# Mutating a nanobody against a bacterial anti-sigma factor antagonist

The target was a bacterial anti-sigma factor antagonist.

Target sequence: MQQITTGDFQVIDNCLMIRLPEEIDHHGAGIICENADKYLLREDVGNVVFDFENTRFMDSSGIGLIMGRYRKISCFGGRVYAIHVDRQIQKIFRLSGLNKIVEVLES

Starting nanobody, numbered sequentially along the chain: QVQLQESGGGLVQAGGSLRLSCAVSGITVSIYNMYWYRQAPGKQRELVAIIFPSGSTYYADSAKGRFTISRDNTKNTVYLQMDNLKPEDTAVYYCNADQYDYNYWGQGTQVTVSS

Modelled complex:
């Protein structure tokens, strides 16, 4: 089973791991933002990892979600990473400028 | 034009209280995620409190039980009530509004807590 409509959240070491849903639209992006930001209040959370394993589609709301979290985590001196980034998502990263602020990790 | 203007900072003795205000124009505070951050000299900026459009509030461990974030939608203003202040609360406090693509910051207000 693969689809989670509002994301899945887990803290591992100093990273907030966010498993993104199959499609990221305006409604889902808002829920993910609110849930993610609650974790940013924790002292032991200094970085964010976005997991695209299940993600097939992302619109401007999804781009904004990621960019907005980058701006917030940068206030802490932290970094934003992405894993399971396929060719289609990498193209979106390049066209949107996310490739300049998100560190793509090999998986 | 979006503007966030913090006020209410100042010098206070340990154990005292201050109420910070963030007056907002150009956006409606009730539909944005609203945050208070602080930055002490030589330290990284840290998130202190959040109020969501729903009215739900969340706090950093350092603020729980002492700070209260609130919102007045009629005045389009967000507040941070700070009680039982400690020298380690000394910092510039910033108001922040966020909604996906939109991110706005105030200029900050200095809070100094003397021992």
């Amino acid at each position: 089973m693969q689809q989670i409509t509002t994301g899945d959240f887990q803290v591992i070491d100093n990273c907030l791991m966010i498993r993104l849903p199959e499609e990221i639209d305006h409604h889902g992006a808002g829920i993910i933002c609110e849930n993610a930001d609650k974790y940013l209040l924790r002292e032991d959370v200094g970085n964010v990892v976005f997991d695209f394993e299940n993600t097939r589609f992302m619109d401007s709301s999804g781009i904004g979600l990621i960019m907005g979290r980058y701006r917030k985590i940068s206030c802490f001196g932290g970094r934003v990473y992405a894993i399971h980034v396929d060719r289609q998502i990498q193209k979106i990263f390049r066209l949107s400028g996310l490739n300049k602020i998100v560190e793509v990790l090999e998986s | 034009q979006v503007q966030l203007q913090e006020s209410g900072g100042g010098l206070v003795q340990a154990g005292g209280s201050l109420r910070l205000s963030c007056a907002v124009s150009g956006i409606t505070v009730s539909i944005y995620n609203m945050y208070w951050y602080r930055q002490a000299p030589g330290k990284q900026r840290e998130l202190v409190a959040i109020i969501f459009p729903s009215g739900s509030t969340y706090y950093a461990d350092s603020a729980k039980g002492r700070f209260t974030i609130s919102r007045d939608n009629t005045k389009n203003t967000v507040y941070l009530q700070m009680d039982n202040l400690k020298p380690e609360d000394t910092a510039v406090y910033y108001c922040n509004a966020d909604q996906y693509d939109y991110n706005y910051w105030g200029q900050g207000t200095q809070v100094t807590v003397s021992s």

All structures and binding effects described here were computed rather than measured, and however reasonable they seem, they remain predictions.

## Y58→R and D98→T

The first candidate combined Y58→R in the nanobody's CDR2 with D98→T in CDR3, and predicted affinity decreased. In the parent, Y58 lay against target K38, while D98 formed salt bridges with target R69 and K72. The candidate could not be placed reliably on the target. Lost charge pairing or repulsion from K38 might have been responsible, but this candidate could not separate them. Both mutations were discarded.

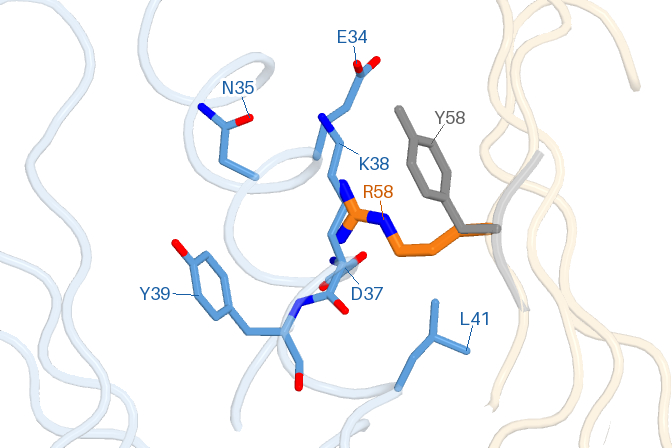
Y58→R overlaid on the parent's pose, with the old side chain gray, the new one orange and target residues, including E34, K38 and L41, blue. The close-ups each come from a single predicted structure, whose polar contacts are dashed; the text counts only contacts that most of the models share.

## D98→S

Made alone, D98→S was predicted to be damaging. Serine removed the carboxylate that had paired with target R69 and K72, and no convincing complex emerged. This basic patch probably called for a negative partner, so the parent was retained.

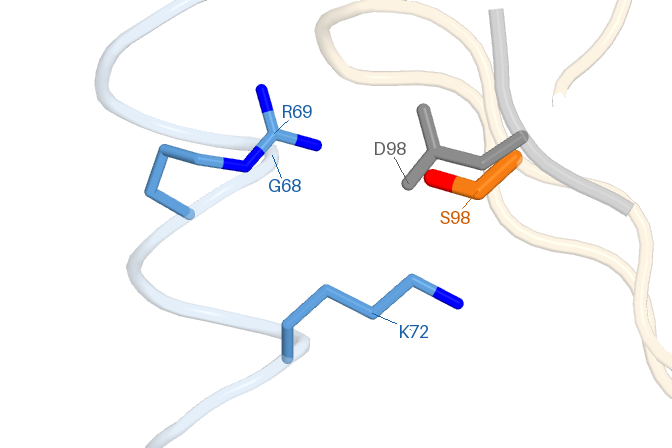
D98→S beside target G68, R69 and K72.

## S56→N

With S56→N in CDR2, predicted affinity increased. Serine had made no consistent contact, whereas the longer asparagine hydrogen-bonded to target E34. Amides are good donors to carboxylates, and this bond apparently outweighed the loss of packing between binder F52 and target K38. The candidate became the parent.

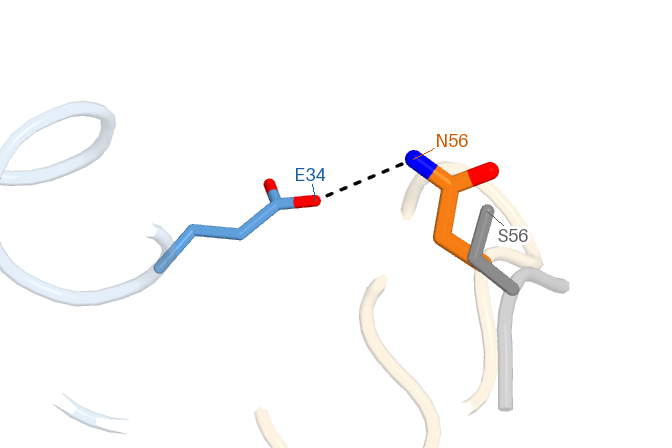
S56→N beside target E34.

## F52→W

The CDR2 mutation F52→W sharply decreased predicted affinity. Phenylalanine had rested against target E34, but with tryptophan the binding arrangement became uncertain. The larger indole may not have fitted against the helix, and F52 was kept.

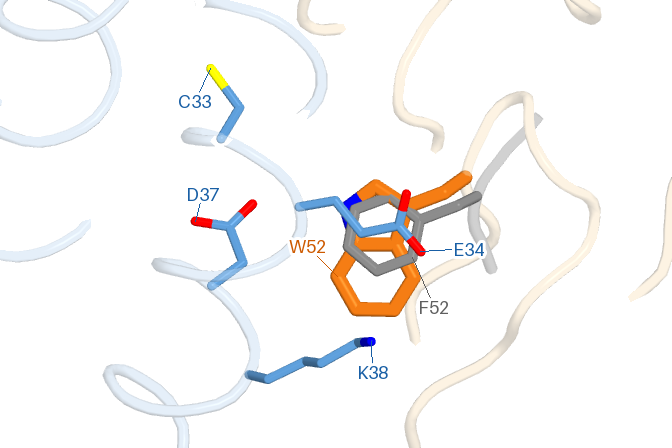
F52→W with target C33, E34, D37 and K38.

## D98→E

Predicted affinity rose greatly with D98→E in CDR3. Glutamate preserved the salt bridges to target R69 and K72 and remained near the like-charged target D37. Its packing against K72 lapsed, while binder Y58 gained packing against target E34. The extra methylene may have positioned the charge more comfortably, although the contacts alone did not explain so large a gain. E98 was carried forward with N56.

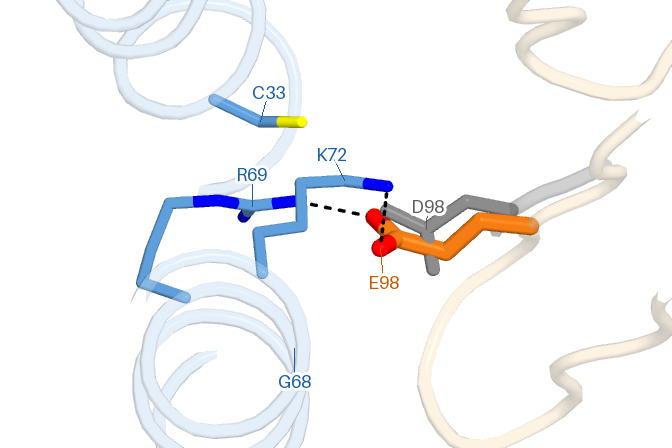
D98→E with target C33, G68, R69 and K72.

## Y100→F

The CDR3 mutation Y100→F was predicted to be tolerated, with essentially no change in affinity. Removing the hydroxyl cost a hydrogen bond to target H26, but the ring still lay against H26 and now also met target S61. These changes may have offset each other, and the parent kept Y100.

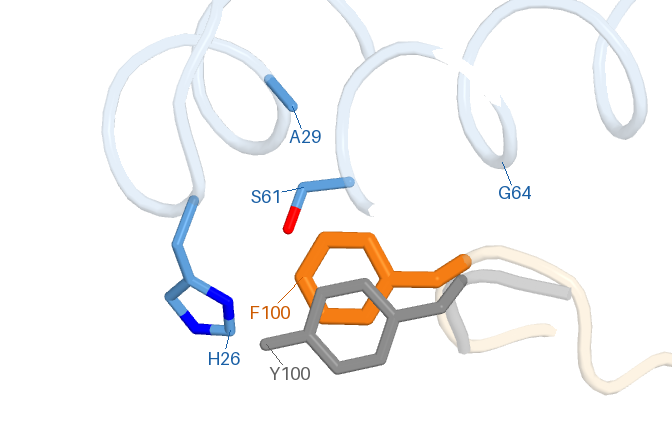
Y100→F with target H26, A29, S61 and G64.

## Y58→S

Shortening a CDR2 side chain through Y58→S lowered predicted affinity. In this parent, tyrosine hydrogen-bonded to target E34 and packed against both E34 and K38. Serine only grazed target K38 and L41, probably being too short to replace the ring. Elsewhere, binder F52 regained contact with target K38, but binder D101 lost its backbone hydrogen bond to target R71, and binder W105 lost contact with target C75. The mutation was dropped.

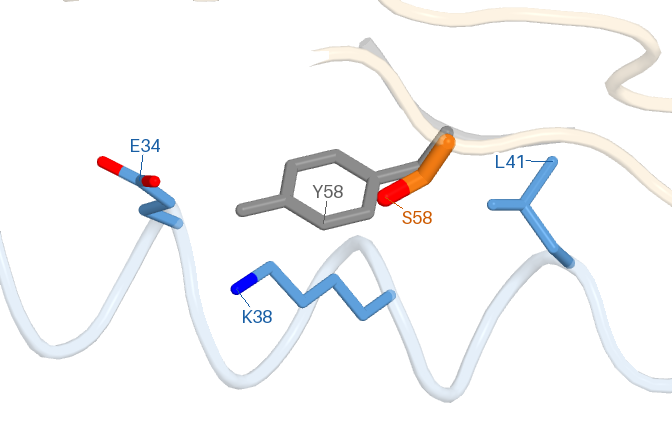
Y58→S beside target E34, K38 and L41.

## N33→Y and Y58→R

Together, N33→Y in CDR1 and Y58→R in CDR2 were predicted to be severely damaging. The pair added bulk where asparagine had merely brushed target C33 and removed the tyrosine that engaged target E34 and K38. No dependable pose was found, and the share due to N33→Y remained unknown. Neither mutation was kept.

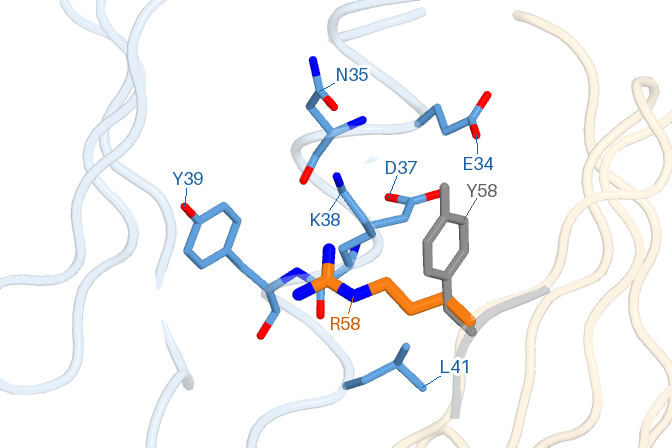
Y58→R from the double mutant, overlaid on the parent's pose near target E34, D37, K38 and L41.

## Y58→V

A large decrease in predicted affinity followed Y58→V. Valine packed against target K38 and L41 but made none of tyrosine's contacts with target E34. In the framework, binder L47 lost contact with target L40, and binder E46 no longer sat near the like-charged target E43. Hydrophobic contact alone seemed insufficient at position 58, though the contacts left unclear why valine fared worse than serine. The parent stood.

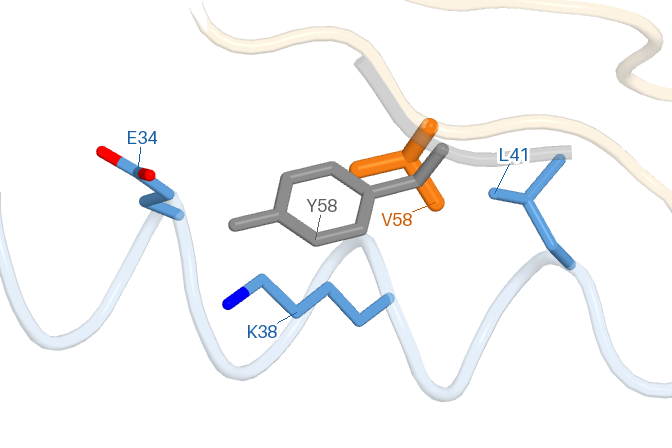
Y58→V beside target E34, K38 and L41.

## Y58→W

The candidate carrying Y58→W had much lower predicted affinity and was set aside. No well-defined complex was obtained. Although aromatic, tryptophan is broader than tyrosine and carries its donor elsewhere, so it perhaps could not lie along target K38 while bonding to E34.

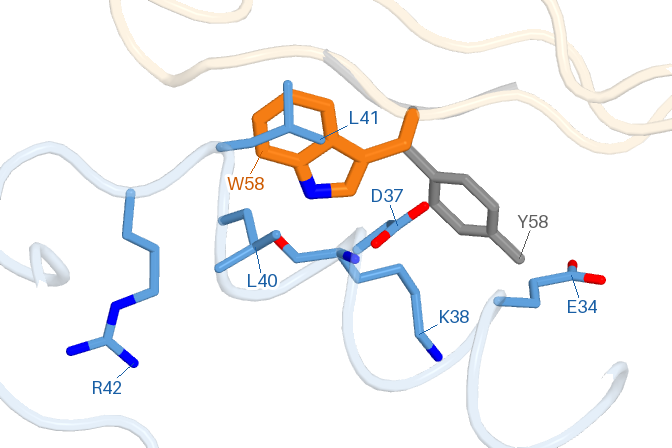
Y58→W among target E34, D37, K38, L41 and R42.

## Y58→R

On its own, Y58→R was predicted to be highly damaging. The nanobody's placement was again unresolved, showing that this mutation could disrupt the model without N33→Y. Arginine might in principle pair with target E34, but its flexibility and its charge near target K38 may have counted against it. Tyrosine stayed.

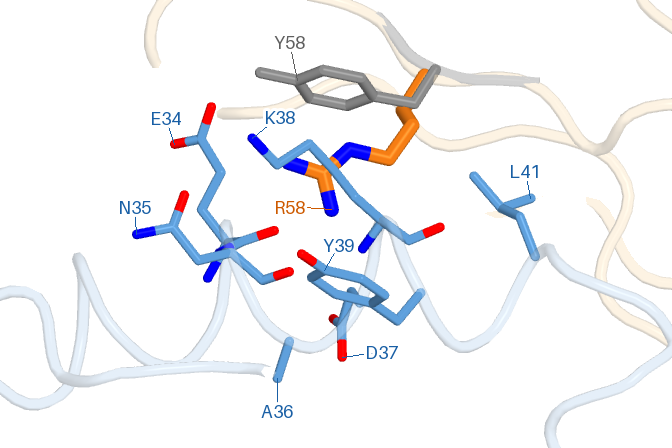
Y58→R overlaid on the parent's pose near target E34, D37, K38 and L41.

## F52→Y and Y58→F

Exchanging the CDR2 aromatics through F52→Y and Y58→F decreased predicted affinity steeply. Y52 still packed against target E34 and D37 and added a hydrogen bond to D37. F58 held on to target K38 but lost both its bond and its packing with E34, and binder L47 parted from target L40. The result was consistent with a need for the Y58 hydroxyl, although neither mutation was tested alone. Both were rejected.

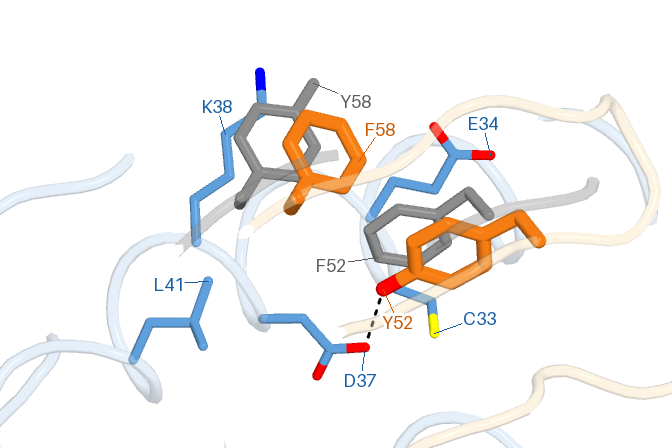
F52→Y and Y58→F with target E34, D37, K38 and L41.

## F52→K and Y59→I

Predicted affinity fell far below the parent's when F52→K and Y59→I were combined in CDR2. Lysine maintained packing with target E34 and D37 and formed a salt bridge to D37, while position 59 stayed in marginal contact with target L41. These contacts did not account for the loss. Stripping water from lysine might have been costly, or isoleucine might have disturbed the nanobody itself. The parent was unchanged.

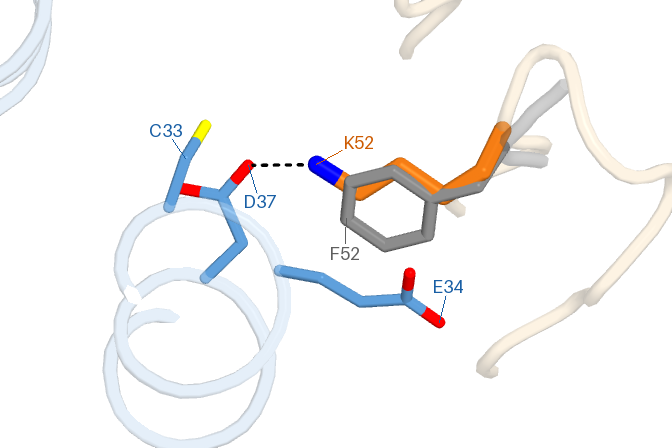
F52→K beside target C33, E34 and D37.

## S54→H and D101→F

Pairing S54→H in CDR2 with D101→F in CDR3 was predicted to be advantageous. Histidine hydrogen-bonded to target E34, which serine had scarcely reached. Position 101 kept its backbone hydrogen bond to target R71, and the new phenyl ring settled against target S60, I63, G64 and M67. This largely nonpolar helical patch plausibly suited a ring, with glycine leaving room for a close approach. Either mutation or both could have produced the gain, and both entered the parent.

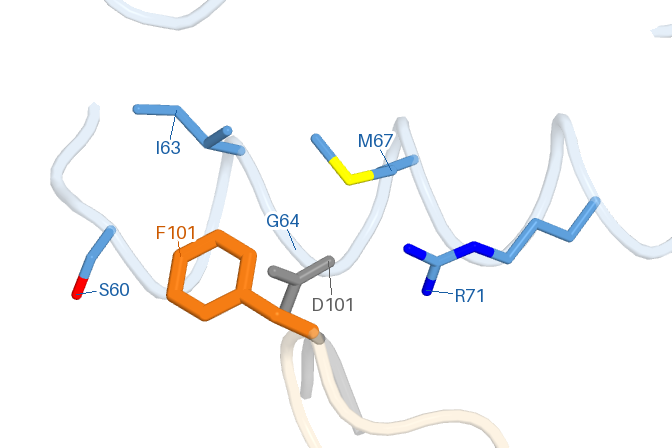
D101→F with target S60, I63, G64, M67 and R71.

## Y35→W

In CDR1, Y35→W caused a large drop in predicted affinity. Tyrosine had hydrogen-bonded to target D37 and packed against D37 and K72, whereas the candidate had no credible bound arrangement. An indole probably could not reproduce that fit, and Y35 was retained.

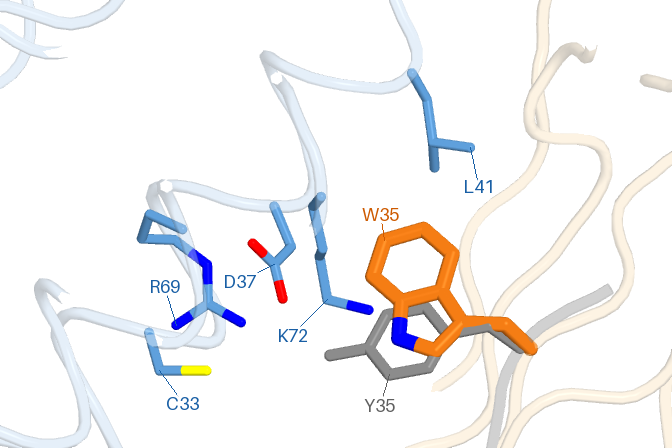
Y35→W among target C33, D37, L41, R69 and K72.

## N33→D

The CDR1 mutation N33→D was predicted to be strongly damaging. Asparagine had only lightly touched target C33, yet the similarly sized aspartate left the complex poorly defined. Added negative charge near target E34 and D37 was a possible cause, though no modelled contact established it. The mutation was discarded.

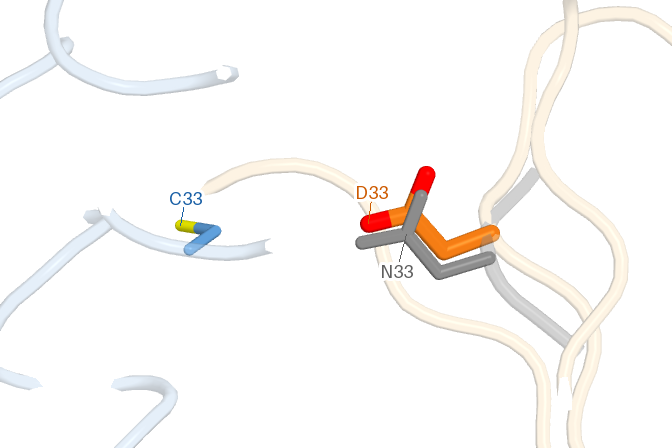
N33→D beside target C33.

## The final design: S54→H, S56→N, D98→E and D101→F

The best design carried these four mutations. Its interface was confidently modelled, and its predicted affinity was far above that of the starting nanobody.

Final sequence: QVQLQESGGGLVQAGGSLRLSCAVSGITVSIYNMYWYRQAPGKQRELVAIIFPHGNTYYADSAKGRFTISRDNTKNTVYLQMDNLKPEDTAVYYCNAEQYFYNYWGQGTQVTVSS

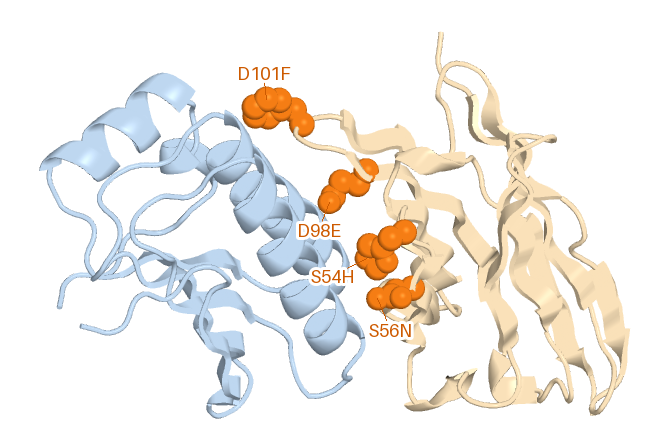
The final complex, with the target pale blue, the binder pale orange and side chains that differ from the start as orange spheres.

The predictions favored a binder that surrounded target E34 with hydrogen-bond donors at positions 54, 56 and 58, and met target R69 and K72 with an acid at 98, preferably glutamate. Tyrosine was preferred at 35 and 58, where it combined packing with hydrogen bonding, and phenylalanine at 52. F101 covered the patch around target I63 and M67, although its benefit was seen only alongside H54, while position 100 accepted tyrosine or phenylalanine. Binder Q44, R45, L47, I50 and W105 supplied further packing across target L40, L41, C75 and F76, but were never varied.

The predictions disfavored tryptophan at 35, 52 or 58, every tested replacement of Y58, loss of the charge at 98 and aspartate at 33. They also gave no assurance that an added hydrogen bond or salt bridge would help when an established aromatic side chain was changed to make it.